Single replacements in a nanobody directed at a PAAR domain-containing protein

A tryptophan set between a threonine and a leucine was the most distinctive residue of the site studied here, a patch of loops on a PAAR domain-containing protein from Oxalobacteraceae. The binder was a 124-residue nanobody. All structures and binding outcomes described here were computed, and none was measured.

Target sequence: MSIVGFIVVGDRTSHGGVALTGDQTWLVDGAAVARMGDLVSCPRCQRTVSIATSKDPAFTSFGAPAAFDGDRTDCGAILYSRHNAHAGLSDGAGA

Starting nanobody: QVQLVESGGGLVQAGGSLRLSCAASGRTSSINSMGWFRQAPGKEREFVAAIYLSDGDTYYADSVKGRFTISRDNAKNTVYLQMNSLKPEDTAVYYCAASERYFRGSGTGPYDYWGQGTQVTVSS

Here is the predicted structure of the unmutated complex.
């Protein structure tokens, strides 16, 4: 509950897809963090889709909010973070 | 606000060395990490090196390991990039960046502040 992992390039979706793009200036364990608007493959929908939600819209890089475990693509697929419990949403400063 | 000022760029022969500096000013107590990126013409900006200010841990791109060293001066919130054994492929505009973000886990970014860049040109 209190730690929700970042989505990174390579993370999978409930539609069997894979996050394809992310912010190359923001790496977690060597993988770029994906944000709203980043591209995701979708074999079920037979197209490339975009990340459509963010669990923390204020946590941005270059104006695009990061995506987290449970965020969705524009086709409705659920994104799964491989970094749950390791690298994720941090409130740090008591916002 | 935080301001970043790079210095030390220039023209150097292959095999030579340069030391880049990045001085942070303003509300510097909020900075958790600083790093260097570079961008050659027609290419995306790429990660070079980063340092976490709390514990001094460093991270390097594979292309620069063993040749470049990032370090810091805690008293002045200044980081340095010592670049040795320079190659023409290292030619780029080098940018300093700083992050205020906390998150669980290791990584580099997201970067909240960016400098204006300093040109490094390595001639053969």
């Amino acid at each position: 509950m209190s730690i929700v992992g970042f989505i990174v390039v390579g993370d999978r979706t409930s539609h069997g897809g894979v996050a394809l793009t992310g912010d190359q200036t923001w790496l977690v364990d060597g993988a770029a963090v994906a944000r709203m608007g980043d591209l995701v493959s979708c074999p079920r929908c037979q197209r490339t889709v975009s990340i459509a939600t963010s669990k923390d819209p204020a946590f941005t890089s270059f104006g695009a909010p990061a995506a987290f475990d449970g965020d969705r693509t524009d086709c409705g697929a659920i994104l799964y973070s491989r970094h749950n419990a390791h690298a994720g949403l941090s409130d740090g400063a008591g916002a | 606000q935080v301001q970043l000022v790079e210095s030390g760029g220039g023209l150097v022969q292959a095999g030579g060395s340069l030391r880049l500096s990045c001085a942070a000013s303003g509300r510097t107590s909020s900075i958790n990490s600083m790093g260097w990126f570079r961008q050659a013409p027609g290419k995306e900006r790429e990660f070079v090196a980063a340092i976490y200010l709390s514990d001094g841990d460093t991270y390097y791109a594979d292309s620069v390991k063993g040749r470049f060293t990032i370090s810091r001066d805690n008293a002045k919130n200044t980081v340095y990039l010592q670049m040795n054994s320079l190659k023409p492929e290292d030619t780029a505009v080098y940018y300093c960046a700083a992050s205020e973000r906390y998150f669980r886990g290791s990584g580099t970014g997201p970067y909240d502040y960016w400098g204006q860049g300093t040109q490094v040109t390595v001639s053969s």

Residues are numbered sequentially along each chain, not by an antibody scheme. The starting model bound mainly through CDR3, the nanobody's third variable loop, while framework residues Phe37 and Trp114 rested against target Thr25, the latter also reaching Phe62. Each design made one replacement in the incumbent, the best binder up to that point, and was compared with it.

Binding after Gly109Ser was predicted to weaken. This CDR3 glycine had only grazed target Thr25 and Trp26, yet the serine variant could not be placed reliably on the target. Glycine fits tight spaces and permits unusual backbone angles, and either property may have mattered.

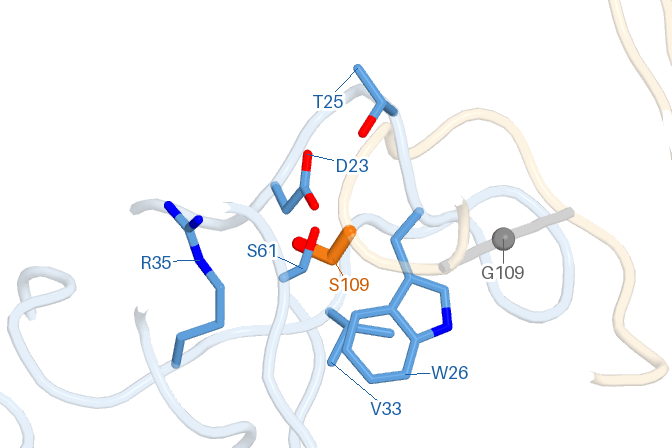
Gly109Ser overlaid on the incumbent's pose near target Thr25 and Trp26, with the old side chain in gray, the new one in orange and target residues in blue. Here and below, any dashes link polar atoms that lie close in one sampled model; the text counts only contacts that most of the models share.

With Tyr102Asp, the nanobody was expected to grip the target less well. The CDR3 tyrosine had made only marginal contact with target Phe59, and the variant had no dependable binding pose. So light a contact did not explain the loss, although the ring may have supported the loop in a way that a short, charged side chain could not.

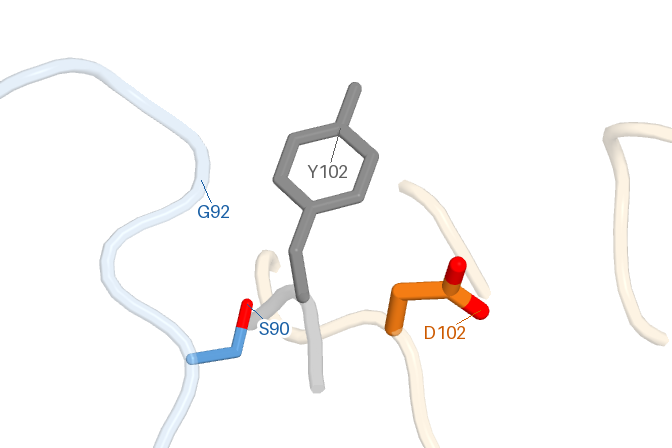
Tyr102Asp overlaid on the incumbent's pose, with target Ser90 and Gly92.

In silico, Tyr111Arg lowered affinity. The tyrosine, late in CDR3, had brushed target Thr25, whereas arginine left the binding arrangement uncertain. A flexible, charged chain was presumably a poor substitute for an aromatic ring there.

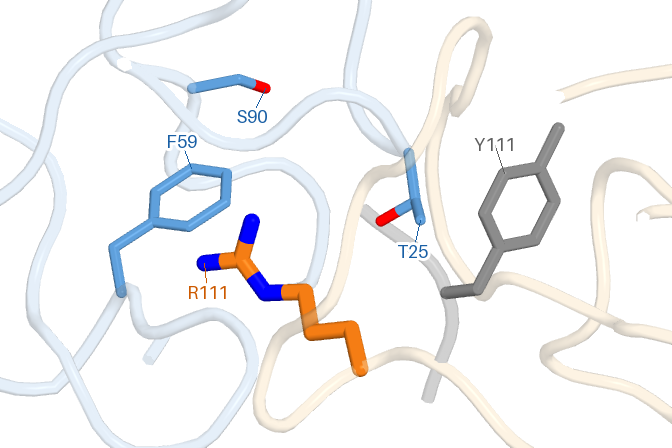
Tyr111Arg overlaid on the incumbent's pose, with target Thr25, Phe59 and Ser90.

Predicted binding fell after Thr108Pro. In CDR3, Thr108 had formed a main-chain hydrogen bond with the backbone of target Leu27, and the proline variant yielded no trustworthy complex. Proline lacks an amide hydrogen and restricts the backbone, so it was probably incompatible with this pairing.

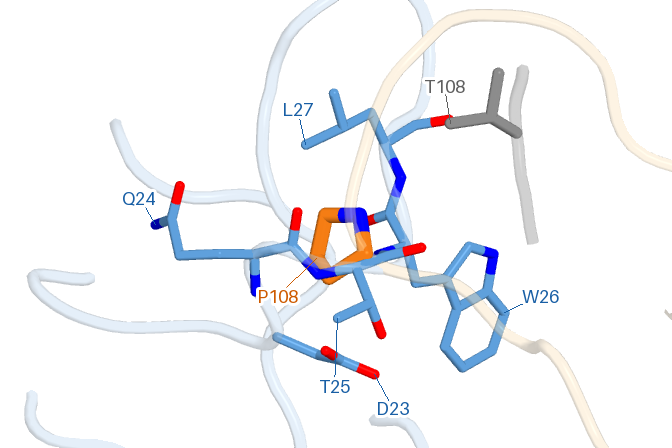
Thr108Pro overlaid on the incumbent's pose, with target Thr25, Trp26 and Leu27.

With Gly109Asn, the modelled grip was poorer. As with serine, the glycine's light contact with target Thr25 and Trp26 gave way to an unresolved pose, suggesting that a longer polar side chain was no easier to accommodate. The starting nanobody remained the incumbent.

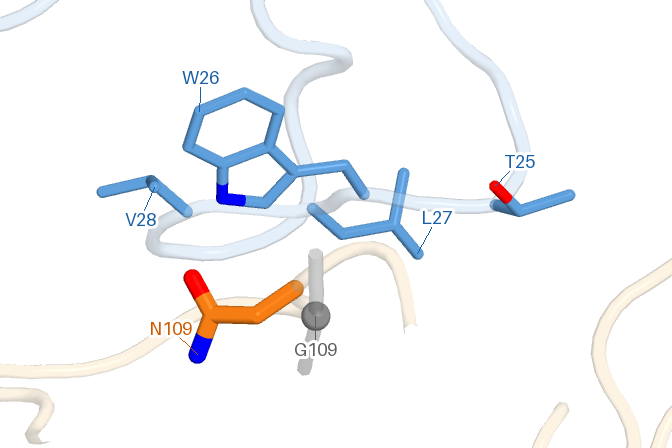
Gly109Asn overlaid on the incumbent's pose, with target Thr25 through Val28.

The calculations indicated that Tyr111Trp raised affinity. Where tyrosine had just reached target Thr25, tryptophan packed against it and hydrogen-bonded to its backbone. The indole offers both a broad face and an NH donor, which plausibly outweighed the accompanying loss of a hydrogen bond between binder Ser106 and target Asp29. This design became the incumbent.

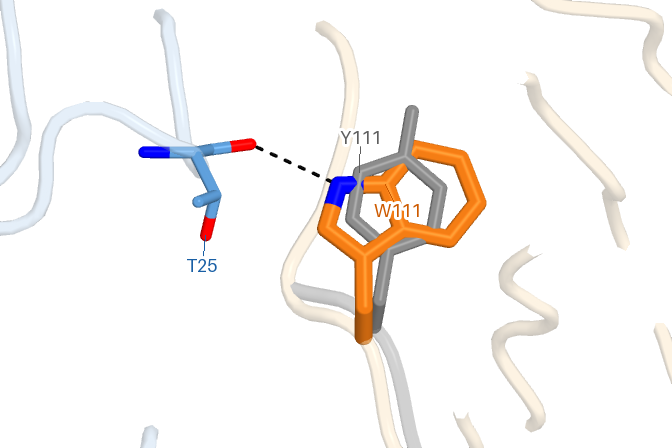
Tyr111Trp beside target Thr25.

Binding after Gly109Asn, now in the Trp111 background, was predicted to drop sharply. The glycine still lay lightly against target Thr25 and Trp26, and asparagine again produced no reliable pose. The added contacts at position 111 did not rescue it.

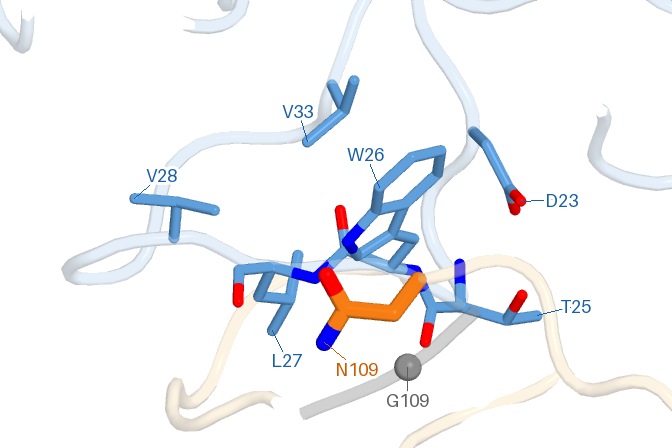
Gly109Asn overlaid on the incumbent's pose, with target Asp23, Thr25, Trp26 and Leu27.

With Gly109Leu, the nanobody was expected to hold the target far less well. No convincing complex emerged once leucine replaced the glycine beside target Thr25 and Trp26. Since a hydrophobic residue also failed, polarity alone was unlikely to be the problem.

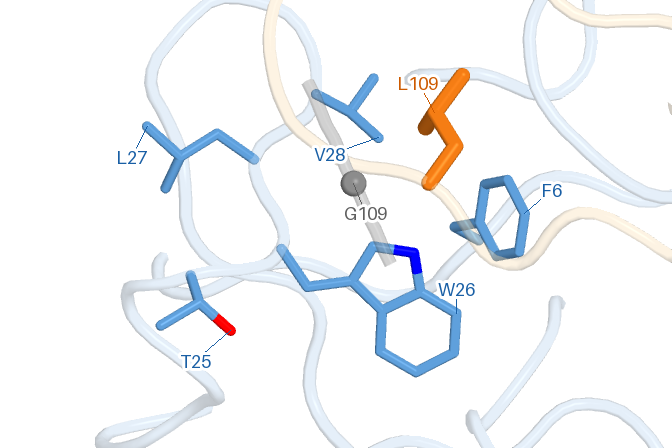
Gly109Leu with target Phe6 and Thr25 through Val28.

In silico, Gly109Ser greatly lowered the affinity of the Trp111 incumbent. Even this small side chain next to target Thr25 and Trp26 left the pose undetermined. Taken together, the replacements at 109 suggested that the loop needed glycine's compactness or backbone freedom.

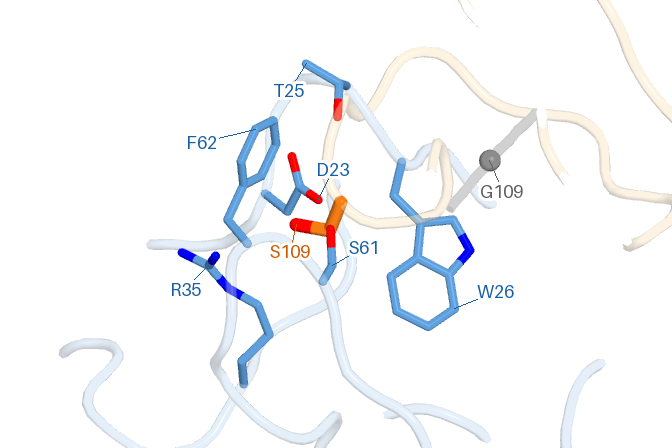
Gly109Ser overlaid on the incumbent's pose, with target Thr25, Trp26, Ser61 and Phe62.

Predicted binding was essentially unchanged after Arg104Met. Both side chains at this CDR3 position lay against target Ile3, and the main-chain hydrogen bond to target Gly88 persisted. Framework Phe47 of the binder also gained contact with target Leu27. The positive charge therefore appeared dispensable, but the replacement was not carried forward.

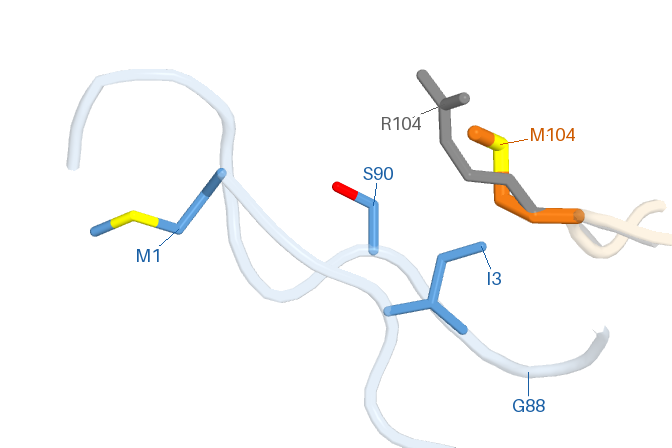
Arg104Met with target Met1, Ile3, Gly88 and Ser90.

With Pro110Val, the computed grip was much weaker. The CDR3 proline had nestled against target Trp26 and Phe59, and the valine variant had no well-defined pose. Proline stacks favorably on aromatic rings and stiffens a loop, and valine, despite its similar size, probably reproduced neither effect.

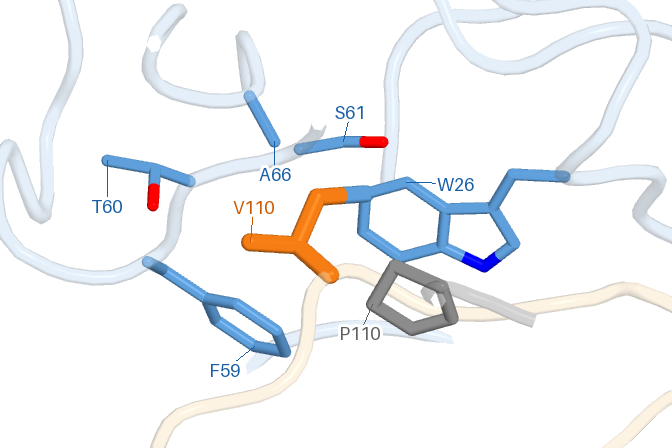
Pro110Val with target Trp26, Phe59, Thr60 and Ser61.

The modelling indicated that Thr108Ile raised affinity. Isoleucine kept the backbone hydrogen bond to target Leu27 and added packing against that residue, which binder Phe47 now also contacted. Exchanging a hydroxyl for hydrocarbon while keeping threonine's beta branch apparently suited the neighboring leucine. The design, carrying Thr108Ile + Tyr111Trp, became the incumbent.

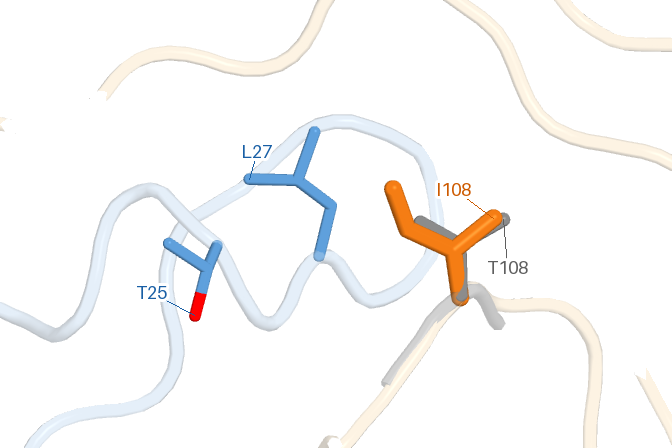
Thr108Ile with target Thr25 and Leu27.

Binding after Ile108Leu was predicted to decline. The backbone hydrogen bond to target Leu27 survived, but the packing against it disappeared. Because these isomers differ in where they branch, shape seemed to matter as well as hydrophobicity, and isoleucine was retained.

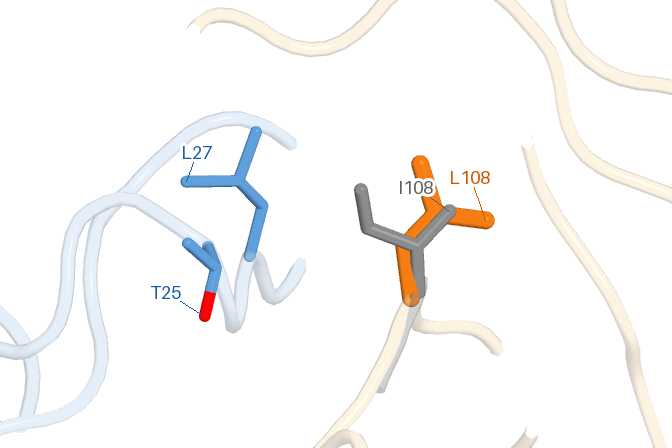
Ile108Leu with target Thr25 and Leu27.

With Arg101Ile, the nanobody was expected to bind far more weakly. This CDR3 arginine had lain against target Phe59 and hydrogen-bonded to the backbone of target Thr60, and isoleucine kept only the packing. Binder Arg104 also lost its backbone bond to target Gly88, and binder Pro110 lost contact with target Phe59. These wider changes suggested that the arginine's long, polar reach helped seat the whole loop.

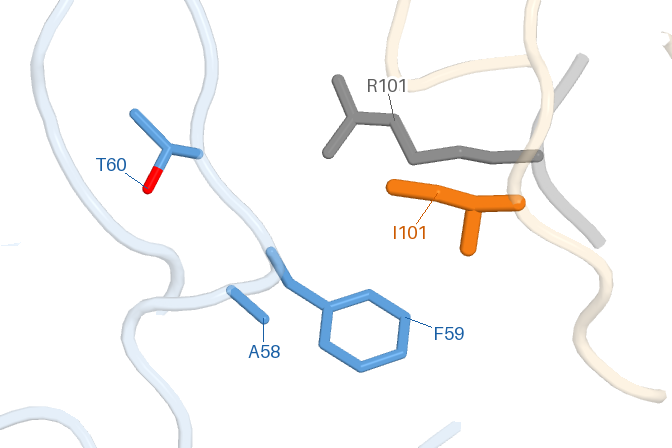
Arg101Ile with target Ala58, Phe59 and Thr60.

In silico, Ser106Phe left affinity about the same. In the incumbent, this CDR3 serine had a backbone hydrogen bond with target Asp29, whereas phenylalanine only skimmed target Val28 and Asp29. Binder Phe47 also lost contact with target Leu27. The contacts did not show what offset these losses, and the replacement was not adopted.

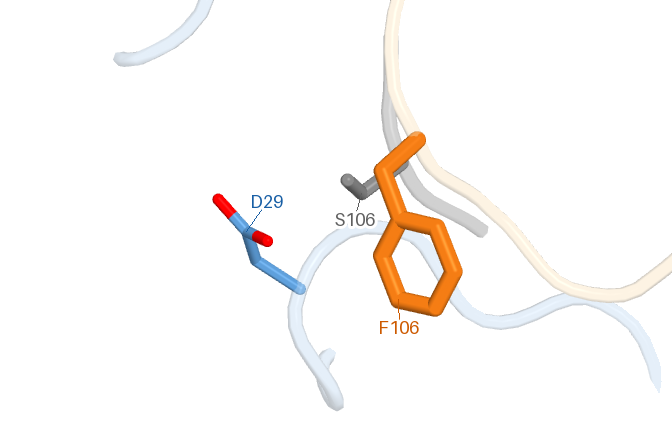
Ser106Phe beside target Asp29.

Predicted binding fell steeply after Pro110Leu. Proline's packing against target Trp26 and Phe59 again gave way to an unreliable pose. The failure of both valine and leucine implied that the position depended on the compact, rigid ring more than on hydrophobic bulk.

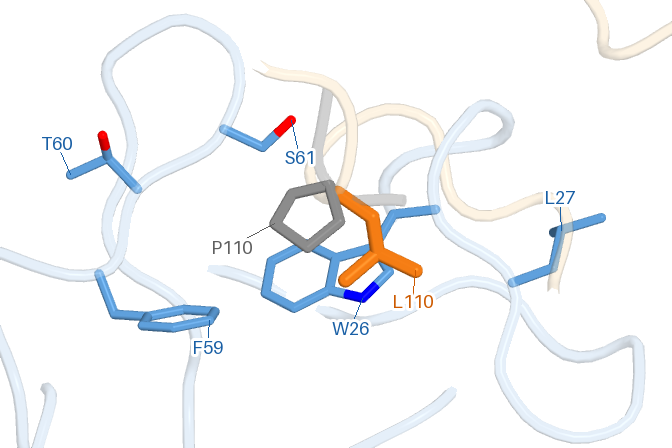
Pro110Leu overlaid on the incumbent's pose, with target Trp26, Leu27 and Phe59.

With Arg104Phe, the modelled grip improved. Phenylalanine preserved the backbone bond to target Gly88 and the contact with Ile3, and extended the packing to target Met1 and Ser90. Methionine had merely matched arginine here, so the gain probably came from the broad ring covering more of this largely nonpolar patch, rather than from removing the charge. This design became the incumbent.

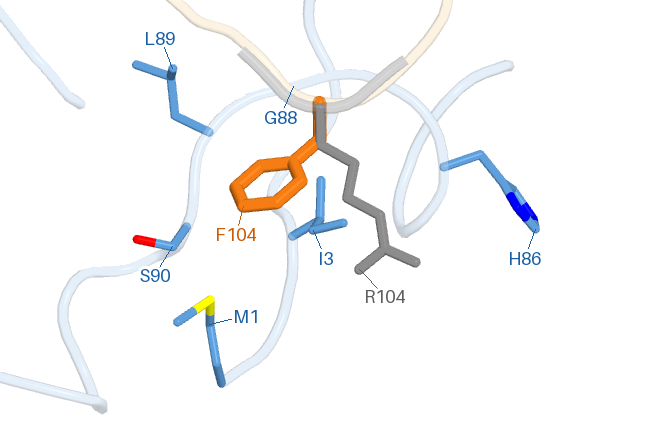
Arg104Phe with target Met1, Ile3, Gly88 and Ser90.

The calculations indicated that Ser106Leu raised affinity. Leucine kept the backbone hydrogen bond to target Asp29, which phenylalanine had lost, but it made no new contact, so the interface did not account for the gain. The replacement was carried into the incumbent.

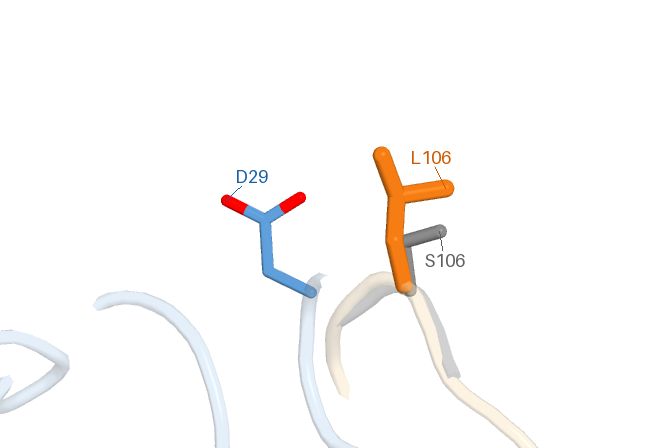
Ser106Leu beside target Asp29.

Binding after Phe103Trp was predicted to be much weaker. The CDR3 phenylalanine had sat against target Phe6, Trp26 and Val28, while tryptophan held no consistent contact with the target. The backbone bond from binder Phe104 to target Gly88 and the packing of binder Ile108 on target Leu27 were lost too. The indole was probably too large for this hydrophobic cluster and displaced the surrounding loop.

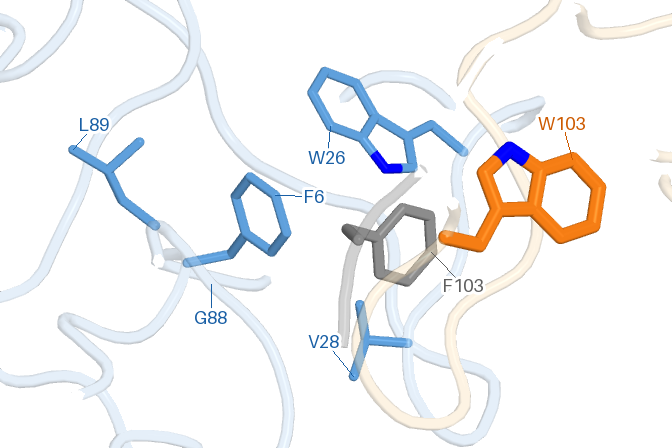
Phe103Trp with target Phe6, Trp26, Val28, Gly88 and Leu89.

The best design overall carried Arg104Phe + Ser106Leu + Thr108Ile + Tyr111Trp. It was predicted to bind far better than the starting nanobody, and its interface was modelled with confidence. In that model, binder Phe104 packed against target Met1, Ile3 and Leu89.

Final nanobody: QVQLVESGGGLVQAGGSLRLSCAASGRTSSINSMGWFRQAPGKEREFVAAIYLSDGDTYYADSVKGRFTISRDNAKNTVYLQMNSLKPEDTAVYYCAASERYFFGLGIGPWDYWGQGTQVTVSS

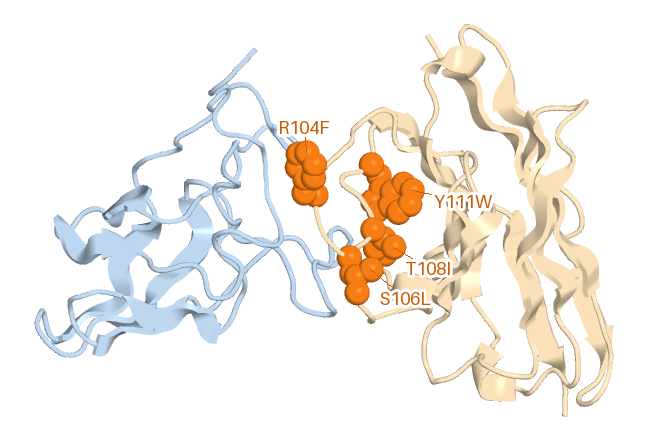
The whole final complex, with the target in pale blue, the binder in pale orange and the side chains that differ from the start as orange spheres.

The predictions favored a CDR3 that combined hydrogen bonds to the target's backbone with closely fitted hydrophobic side chains. Around target Trp26, they favored phenylalanine at binder position 103, which also met Phe6 and Val28, and proline at 110, which also met Phe59. Arginine at 101 linked target Phe59 and Thr60, while tryptophan at 111 joined framework Phe37 and Trp114 around target Thr25. Positions 104, 106 and 108 paired through their backbones with target Gly88, Asp29 and Leu27, respectively. The preferred side chains were an aromatic phenylalanine at 104, leucine at 106 for reasons that remained unclear, and a beta-branched, nonpolar isoleucine at 108.

The predictions argued against replacing binder Gly109 or Pro110, enlarging Phe103, removing the hydrogen-bonding side chain of Arg101, or placing proline or leucine at 108. They also disfavored exchanging the aromatic residues at 102 and 111 for the charged ones tested. Light contact with the target was no sign that a position could be changed freely.